Engineer: One arginine stands out at this site, set in a helix with another beside it and a third a turn away. The target is Drosophila melanogaster large ribosomal subunit protein uL10m (mRpL10), and the binder is an antibody Fv.

Target: RGKINIQRPKAPHYERARVVAVTQPKYPELPKAKSCFKTRAERTQQQQENPYNEIIAREVRNWLDHSRLVAFFHLSSITADDIFRVRVQLHKQNLHLKSYGSKIIEQAVKNTRYEAIVPLFHSNHCIVFSPDPEKTAALLRIVRRVPQMVLLGGIVEETMLSRNQLVAYAQMPGLHAVQAQLVQTLSQAPGHLIQQLQAHQNSFVQVLDVHAKNQMNEETPKST

Starting design: VH: QVELVQSGAEVKKPGESLKISCKGSGYSFTNYWIGWVRQAPGKGLEWMGIIYPGDSDTEYSPSFQGQVTISADKSISTAYLQWSSLKASDTAMYYCARDELWGYYFDYWGQGTLVTVSS VL: DIALTQPASVSGSPGQSITISCTGTSSDVGGYDYVSWYQQHPGKAPKLMIYEVSNRPSGVSNRFSGSKSGNTASLTISGLQAEDEADYYCSSYTSDSTLYVFGGGTKLTVL

A model of the two together, with the target as the first chain:
């Protein structure tokens, strides 16, 4: 968790600075307004929803909304030097490695179509975002050198993909035609996908692989 | 369907250069890793290195770093293993093999290229 | 150049089950689920039999199974047949910066 959380204090300084300036006045000592402000903030937990968490959750929502590629990884024990090198390599390909607390991700995706991804974040994890879905192959190539980052699955063009489907997506010729076919397959069972992920990754991968392979074989029988 | 076809056997003398090839067909060549594996006569398998032909990203085993050059020509779907100066100890069977983009296993293998280096 | 440890040879009679071990460290077999097994008949290229510890590729008999406990992976061949006589190699990802490491190989003899 500490290795994944090295990015928590790296939330945009300008947004944090503005929130801190609003919620933590550089306190004129003991004005009644300061005392009253504290008392009110302590009285309502609903109003005291951690505004820092809401700013970070908004950041996560923004990444999800503007990223055509999102990949989810389980993160084993890794040195700070190694994760930094991975982040630099990924950044060169317009791939953005981020790590957020599970509570923040849950808050970010609440009442969205992505609410079902929350179980992926029960353990140490990281997420890679990119506006460029054609960078999926580059992502997987870079991360395979980092076995501490275990691919769980991803989102491509707003469609959730299993691990095997994401790898197959990255390796297929004629990406646009395959993208349309894959979106059709996954649209049939979004709730099914989520329950499979909650139970076991292997079960989820197996179900989606059968559907994807059937569609790919019908469309491109000689290339597989 | 997926097929890796390697160049023919070579008989060379120490000090000569050599470039052997591995042509992939039946799949998207630029989107899979190609690895090279050596097998000395009567010995086991040794991983030499891999290449991702899509962008020529290449990794070598420490034992072979600087000893060989791995390259690819994606326009003809061909990977290469090259020596600038062969040694008698380079006598071996050399296999190319395909690895999935995300994986650490070789699912398809070439037939092998026997390289014999002797005076 | 640290190889995974395999027995040099194993033998069995037709119909028996045999197991080939592959022992590494926490940096490879023990730490990750990227173990694969290859079968090699004399004069032939290796063939993938098991990947990711226990998965069989399409076309590989269900007589072949894989497992792992601690730092040791195992390939089990049930219902041994004469055609199973070959060399068997394990392989694993390794975090020690070599990416792939093979075992020394095991010669299986069918009596």
């Amino acid at each position: 968790r500490g290795k994944i959380n090295i990015q928590r204090p790296k939330a945009p300084h300008y947004e944090r600075a503005r929130v801190v300036a609003v919620t933590q006045p550089k306190y004129p000592e003991l004005p009644k307004a300061k005392s009253c402000f504290k008392t009110r903030a302590e009285r309502t937990q609903q109003q005291q929803e951690n505004p820092y968490n809401e700013i970070i959750a908004r950041e996560v929502r923004n990444w999800l909304d503007h990223s055509r590629l999102v990949a989810f990884f389980h993160l084993s024990s890794i040195t700070a030097d190694d994760i930094f090198r991975v982040r630099v390599q990924l950044h060169k390909q317009n791939l953005h490695l981020k790590s957020y607390g599970s509570k923040i991700i849950e808050q970010a995706v609440k009442n969205t179509r992505y609410e079902a991804i929350v179980p992926l974040f029960h353990s140490n994890h990281c997420i890679v975002f990119s506006p460029d879905p054609e960078k999926t192959a580059a992502l997987l190539r870079i991360v395979r050198r980092v076995p501490q980052m275990v691919l769980l699955g991803g989102i491509v063009e707003e469609t959730m993909l299993s691990r095997n489907q994401l790898v197959a997506y990255a390796q297929m010729p004629g990406l646009h035609a395959v993208q349309a076919q894959l979106v059709q397959t996954l649209s049939q069972a979004p709730g099914h996908l989520i329950q499979q992920l909650q139970a076991h990754q292997n079960s989820f991968v197996q179900v989606l692989d059968v559907h994807a392979k059937n569609q790919m074989n019908e469309e491109t029988p000689k290339s597989t | 369907q997926v097929e890796l076809v390697q160049s023919g056997a070579e008989v060379k003398k120490p000090g000569e250069s050599l470039k052997i090839s591995c042509k992939g067909s039946g799949y998207s060549f630029t989107n899979y890793w190609i690895g090279w594996v050596r097998q000395a006569p009567g010995k086991g398998l040794e991983w030499m290195g891999i290449i991702y032909p899509g962008d020529s990203d290449t990794e070598y085993s420490p034992s072979f770093q600087g000893q060989v050059t791995i390259s690819a020509d994606k326009s003809i779907s061909t990977a290469y293993l090259q020596w600038s100066s062969l040694k008698a100890s380079d006598t071996a069977m050399y296999y190319c093999a395909r690895d999935e983009l995300w994986g650490y296993y070789f699912d398809y293998w070439g037939q092998g290229t026997l390289v014999t280096v002797s005076s | 150049d640290i190889a995974l440890t395999q027995p040099a040879s194993v033998s069995g009679s037709p119909g028996q089950s045999i197991t080939i071990s592959c022992t590494g460290t926490s940096s490879d077999v023990g730490g990750y689920d990227y173990v694969s097994w290859y079968q090699q008949h004399p004069g032939k290229a290796p063939k993938l039999m098991i990947y990711e510890v226990s998965n069989r590729p399409s076309g590989v008999s269900n007589r072949f199974s894989g497992s792992k406990s601690g730092n040791t992976a195992s390939l089990t061949i049930s219902g041994l047949q004469a055609e199973d006589e070959a060399d068997y190699y394990c392989s694993s990802y390794t975090s020690d910066s070599t990416l792939y490491v093979f075992g020394g190989g095991t010669k299986l003899t069918v009596l």

Analyst: That residue is Arg144. Binder residues take H: or L: for the heavy or light chain, target residues have no prefix, and numbering runs sequentially along each chain, not by an antibody scheme. Every structure and outcome here is predicted rather than measured.

Engineer: The first design changes H:serine 28 to threonine, L:tyrosine 32 to tryptophan and L:aspartate 96 to arginine. What happens?

Analyst: It ranks just as poorly as the start, which remains the running best. Neither has a reliable placement on the target, so these edits in CDR-H1, CDR-L1 and CDR-L3 leave no contacts to compare.

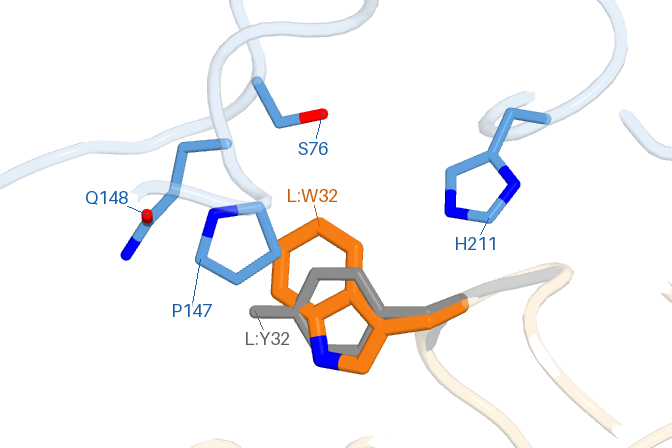
L:tyrosine 32 to tryptophan, with the old binder overlaid on the new pose, the old side chain gray, the new one orange, and target Ser76, Pro147 and Gln148 blue. The close-ups each come from a single predicted structure, whose polar contacts are dashed; a bond that most other predictions lack is treated as absent in the text.

Engineer: What about H:isoleucine 50 to glutamate with L:aspartate 96 to serine?

Analyst: The ranking stays equally low. Adding a negative charge to CDR-H2 and removing one from CDR-L3 leaves the binding mode unresolved, so the start stays in place.

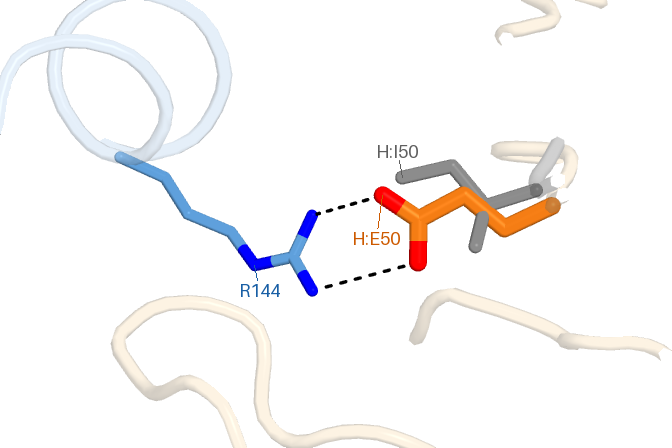
H:isoleucine 50 to glutamate, shown with target Arg144.

Engineer: And H:serine 28 to threonine, L:glycine 31 to threonine and L:asparagine 55 to glutamate?

Analyst: This design ranks far better and becomes the running best. The Fv now has a well-defined placement, yet H:Thr28 only grazes Gln171, Met172 and Pro173, while L:Thr31 in CDR-L1 and L:Glu55 in CDR-L2 make no consistent contact. The contacts don't explain the gain, and no edit can take the credit alone.

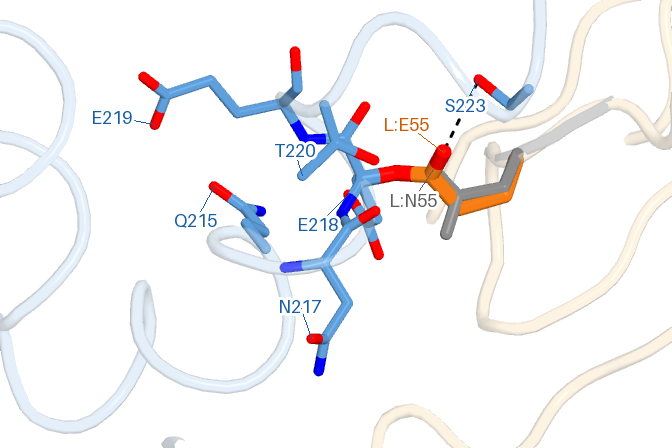
L:asparagine 55 to glutamate, with the old binder overlaid on the new pose and target Asn217, Glu218 and Glu219 drawn.

Engineer: From there, how do L:tyrosine 32 to histidine and L:tyrosine 100 to asparagine fare?

Analyst: Predicted affinity falls sharply, and neither edit is kept. In the running best, L:Tyr32 rests against Pro147, and L:Tyr100 in CDR-L3 hydrogen-bonds to Arg144. With the replacements, the placement becomes uncertain. Aromatic rings suit proline's flat face, and asparagine has less reach than tyrosine, so either smaller side chain could be responsible.

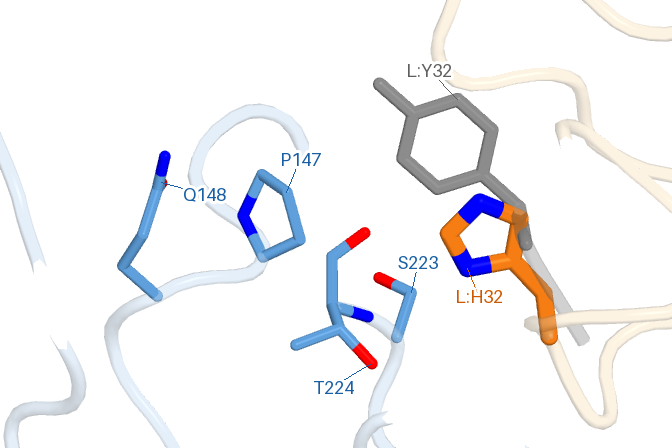
L:tyrosine 32 to histidine, shown with target Pro147 and Gln148.

Engineer: What comes of H:tyrosine 104 to tryptophan with L:arginine 56 to serine?

Analyst: It ranks far worse, so the running best stands. H:Tyr104 in CDR-H3 lies against Arg144 and hydrogen-bonds to its backbone, whereas L:Arg56 in CDR-L2 has no regular partner. The edited Fv has no dependable pose. I suspect the tryptophan, which is bulkier and lacks the hydroxyl, but the edits aren't separated.

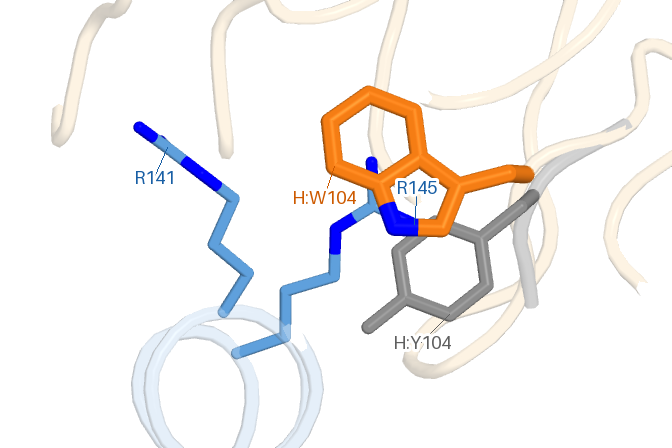
H:tyrosine 104 to tryptophan, with the old binder overlaid on the new pose and target Arg141 and Arg145 drawn.

Engineer: Suppose the edits are H:isoleucine 50 to glutamate and L:aspartate 96 to arginine.

Analyst: The modelled interface improves, making this the running best. Where H:Ile50 only brushes Arg144, H:Glu50 forms salt bridges with Arg144 and Arg145. H:Trp33 and H:Glu59 also settle against Arg145, though H:Trp102 loses its packing with Val143 and Arg144.

Light position 96 has no stable contact before or after, so charge pairing by the glutamate is the likelier cause. The same glutamate doesn't help in the second design, which suggests it needs an Fv already positioned at the site.

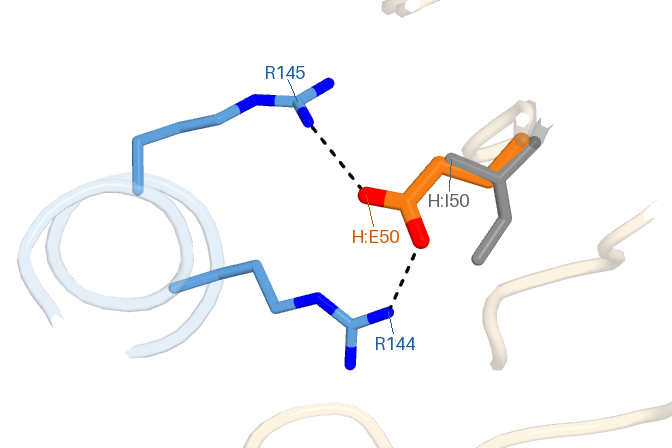
H:isoleucine 50 to glutamate, shown with target Arg144 and Arg145.

Engineer: How about H:tyrosine 104 to glutamine and L:glutamate 52 to tryptophan?

Analyst: That is expected to be a much weaker binder, and it is dropped. The edits remove the ring lying against Arg144 and the CDR-L2 acid that forms a salt bridge with Arg163, and no clear pose remains. Both larger and smaller replacements for H:Tyr104 now accompany steep falls, hinting at a specific fit, although each comes with another edit.

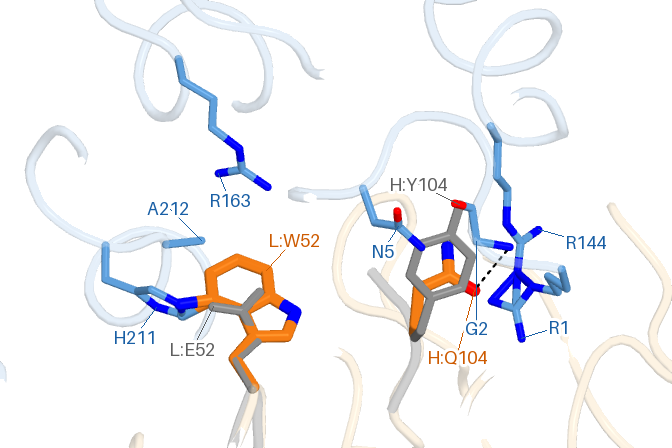
H:tyrosine 104 to glutamine and L:glutamate 52 to tryptophan, with the old binder overlaid on the new pose and target residues including Arg144 and Arg163.

Engineer: Next come H:asparagine 31 to tryptophan, H:tryptophan 102 to glutamate and L:tyrosine 34 to leucine. Where does that land?

Analyst: Far lower in the ranking, and nothing carries forward. In the running best, H:Asn31 hydrogen-bonds to the backbone of Gln171 and Met172. H:Trp102 nestles against Leu140, Val150, Leu151 and Arg163, and L:Tyr34 meets Pro147 through packing and a bond to its backbone. The edited design can't be placed reliably. Glutamate probably suits that largely hydrophobic patch poorly despite the nearby arginines, but the other edits also remove hydrogen-bonding groups.

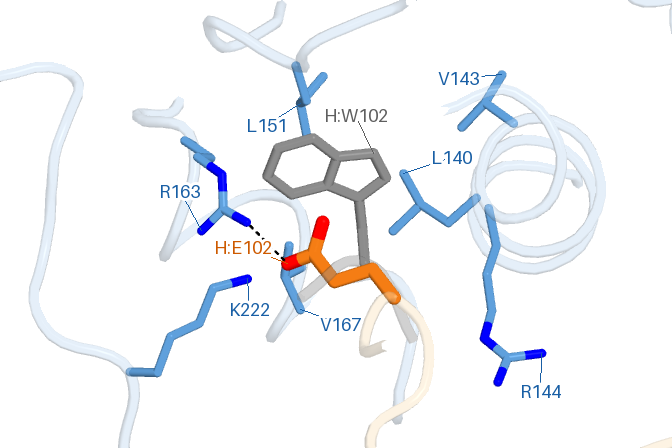
H:tryptophan 102 to glutamate, shown with target Leu140, Val143, Leu151 and Arg163.

Engineer: What do H:aspartate 99 to glycine and L:tyrosine 32 to tryptophan do?

Analyst: Predicted affinity is about level, so the running best is unchanged. Glycine gives up the salt bridge from H:Asp99 in CDR-H3 to Arg144. L:Trp32 covers Pro147 and Gln148, where the tyrosine covers Ser76 and Gln148.

Elsewhere, H:Gln1 and H:Glu100 gain hydrogen bonds to Asn202 and Gln171 respectively, and H:Trp102 regains Val143. However, H:Trp33 loses its packing with Arg141 and Arg145, and H:Glu50 its bridge to Arg145. The gains and losses plausibly cancel.

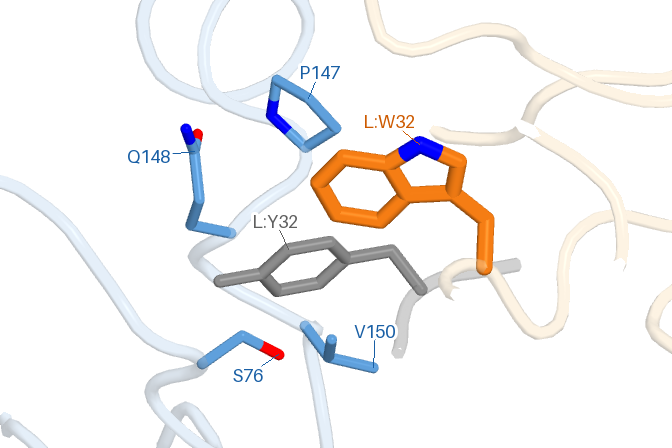
L:tyrosine 32 to tryptophan, shown with target Ser76, Pro147, Gln148 and Val150.

Engineer: And H:aspartate 99 to glycine with L:glutamate 52 to aspartate and L:arginine 96 to aspartate?

Analyst: This ranks slightly higher and takes over as the running best. The shorter L:Asp52 still pairs with Arg163, and light position 96 still lacks a lasting contact. H:Gly99 again forfeits the bridge to Arg144, while H:Trp102 recovers Val143 and Arg144. Glycine may let the loop seat that tryptophan more closely, since the Val143 contact returns in both designs that introduce it.

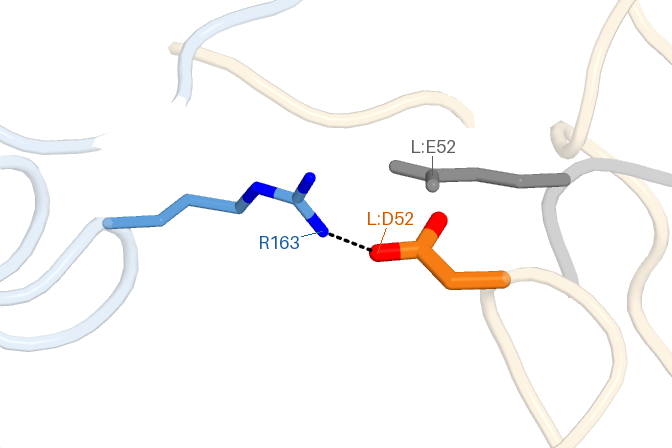
L:glutamate 52 to aspartate, shown with target Arg163.

Engineer: Take H:threonine 28 to glycine, H:tryptophan 33 to aspartate and H:glycine 103 to glutamine. What is the result?

Analyst: The modelled interface deteriorates badly, and the edits are discarded. Beforehand, H:Trp33 in CDR-H1 lies against Arg141, Arg144 and Arg145, the backbone of H:Gly103 hydrogen-bonds to Arg144, and H:Thr28 skims Gln171 and Pro173. Afterwards, the pose is undefined. Aspartate complements arginine's charge but lacks tryptophan's broad surface, and glutamine may crowd CDR-H3. Either could account for the fall.

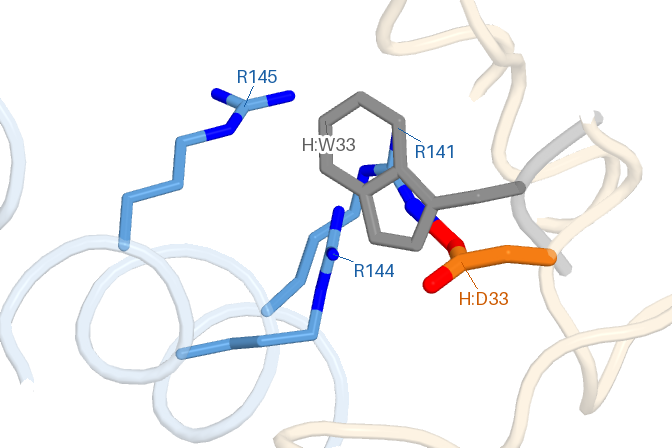
H:tryptophan 33 to aspartate, shown with target Arg141, Arg144 and Arg145.

Engineer: What about H:asparagine 31 to serine, L:aspartate 52 to glutamate and L:aspartate 96 to arginine?

Analyst: Predicted affinity rises slightly, and this becomes the running best. H:Ser31 in CDR-H1 stays against Gln171 but loses asparagine's hydrogen bond to its backbone. L:Glu52 keeps the bridge to Arg163, L:Arg96 finds no consistent partner, and L:Tyr32 picks up Ser76. These small changes don't clearly explain the gain.

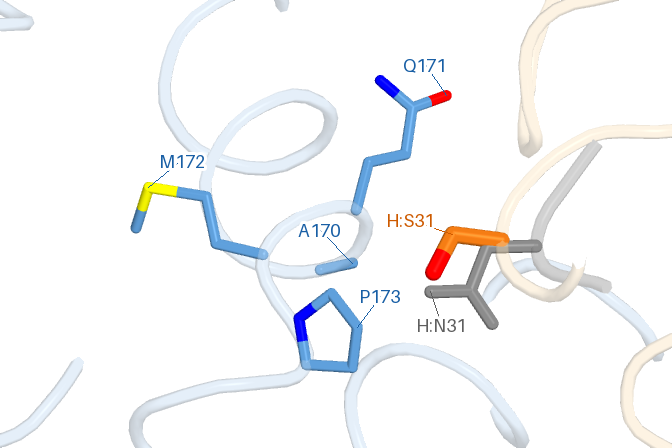
H:asparagine 31 to serine, shown with target Ala170, Gln171, Met172 and Pro173.

Engineer: How do H:glutamate 100 to glutamine and L:arginine 56 to threonine compare?

Analyst: The design ranks about the same and isn't adopted. H:Glu100 in CDR-H3 has only glancing contact with Arg144, Val167 and Gln171, whereas H:Gln100 hydrogen-bonds to Gln171 and the backbone of Pro221. L:Thr56 loses the arginine's faint contact with Thr224.

The pose shifts, so that H:Tyr32 bonds to Thr224, H:Tyr105 meets Pro221 and H:Asp107 meets Lys222, while H:Trp33 leaves Arg141. Contacts with the end of the target chain may be worth little, or that loss may offset them.

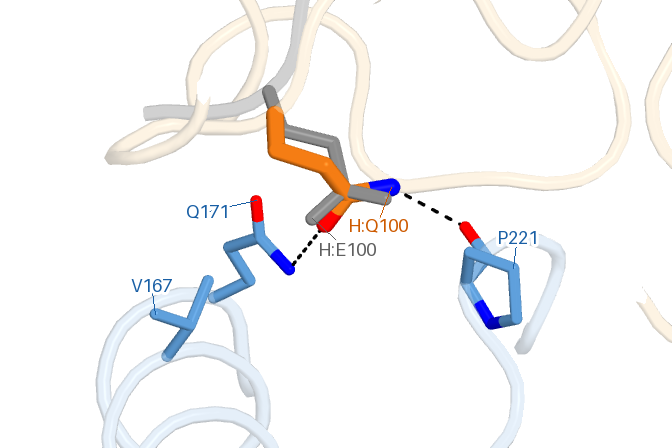
H:glutamate 100 to glutamine, shown with target Val167, Gln171 and Pro221.

Engineer: And H:leucine 101 to tryptophan on its own?

Analyst: It ranks far lower, so leucine stays. H:Leu101 in CDR-H3 fits among Ala137, Leu140, Arg141, Ala170 and Gln171, with its backbone hydrogen-bonded to Gln171. With tryptophan, no trustworthy pose emerges. Here the fall belongs to a single edit, most likely because the rigid double ring is too large for this space between helices.

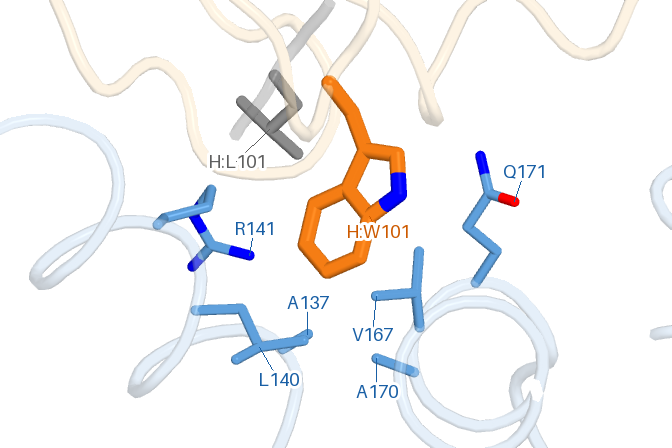
H:leucine 101 to tryptophan, shown with target Ala137, Leu140, Arg141, Ala170 and Gln171.

Engineer: Which design is the best overall?

Analyst: The one that introduces H:Ser31, which ranks far better than the start and has a confidently predicted interface. It differs from the start by H:Thr28, H:Ser31, H:Glu50, H:Gly99, L:Thr31, L:Glu55 and L:Arg96.

Final design: VH: QVELVQSGAEVKKPGESLKISCKGSGYTFTSYWIGWVRQAPGKGLEWMGEIYPGDSDTEYSPSFQGQVTISADKSISTAYLQWSSLKASDTAMYYCARGELWGYYFDYWGQGTLVTVSS VL: DIALTQPASVSGSPGQSITISCTGTSSDVGTYDYVSWYQQHPGKAPKLMIYEVSERPSGVSNRFSGSKSGNTASLTISGLQAEDEADYYCSSYTSRSTLYVFGGGTKLTVL

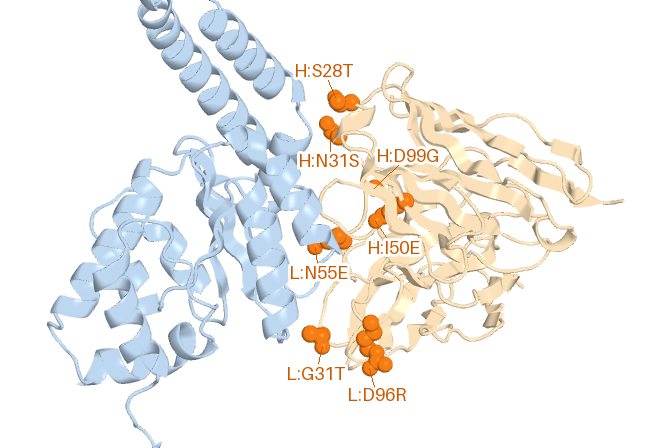
The whole final complex, with the target pale blue, the binder pale orange and the side chains that differ from the start as orange spheres.

Engineer: So what does this target want from a binder?

Analyst: The predictions favor acids and aromatic rings together around Arg141, Arg144 and Arg145. H:Glu50, H:Asp55 and H:Asp57 supply salt bridges, H:Trp33, H:Tyr52 and H:Tyr104 supply flat surfaces, and L:Tyr100 and the H:Gly103 backbone hydrogen-bond to Arg144.

Beside that cluster, they favor a medium-sized hydrophobic side chain at H:Leu101 and a large one at H:Trp102. L:Tyr32, L:Tyr34 and L:Tyr93 surround Pro147, H:Ser31 and H:Tyr32 meet Gln171, and either acid at light position 52 pairs with Arg163.

The clearest thing to avoid is tryptophan in place of H:Leu101. With less certainty, because those edits come in groups, the predictions also disfavor replacing H:Tyr104, shrinking the light chain's contacting tyrosines, or trading H:Trp33 or H:Trp102 for an acid. Even on this arginine-rich surface, they favor negative charge that leaves the aromatic packing in place.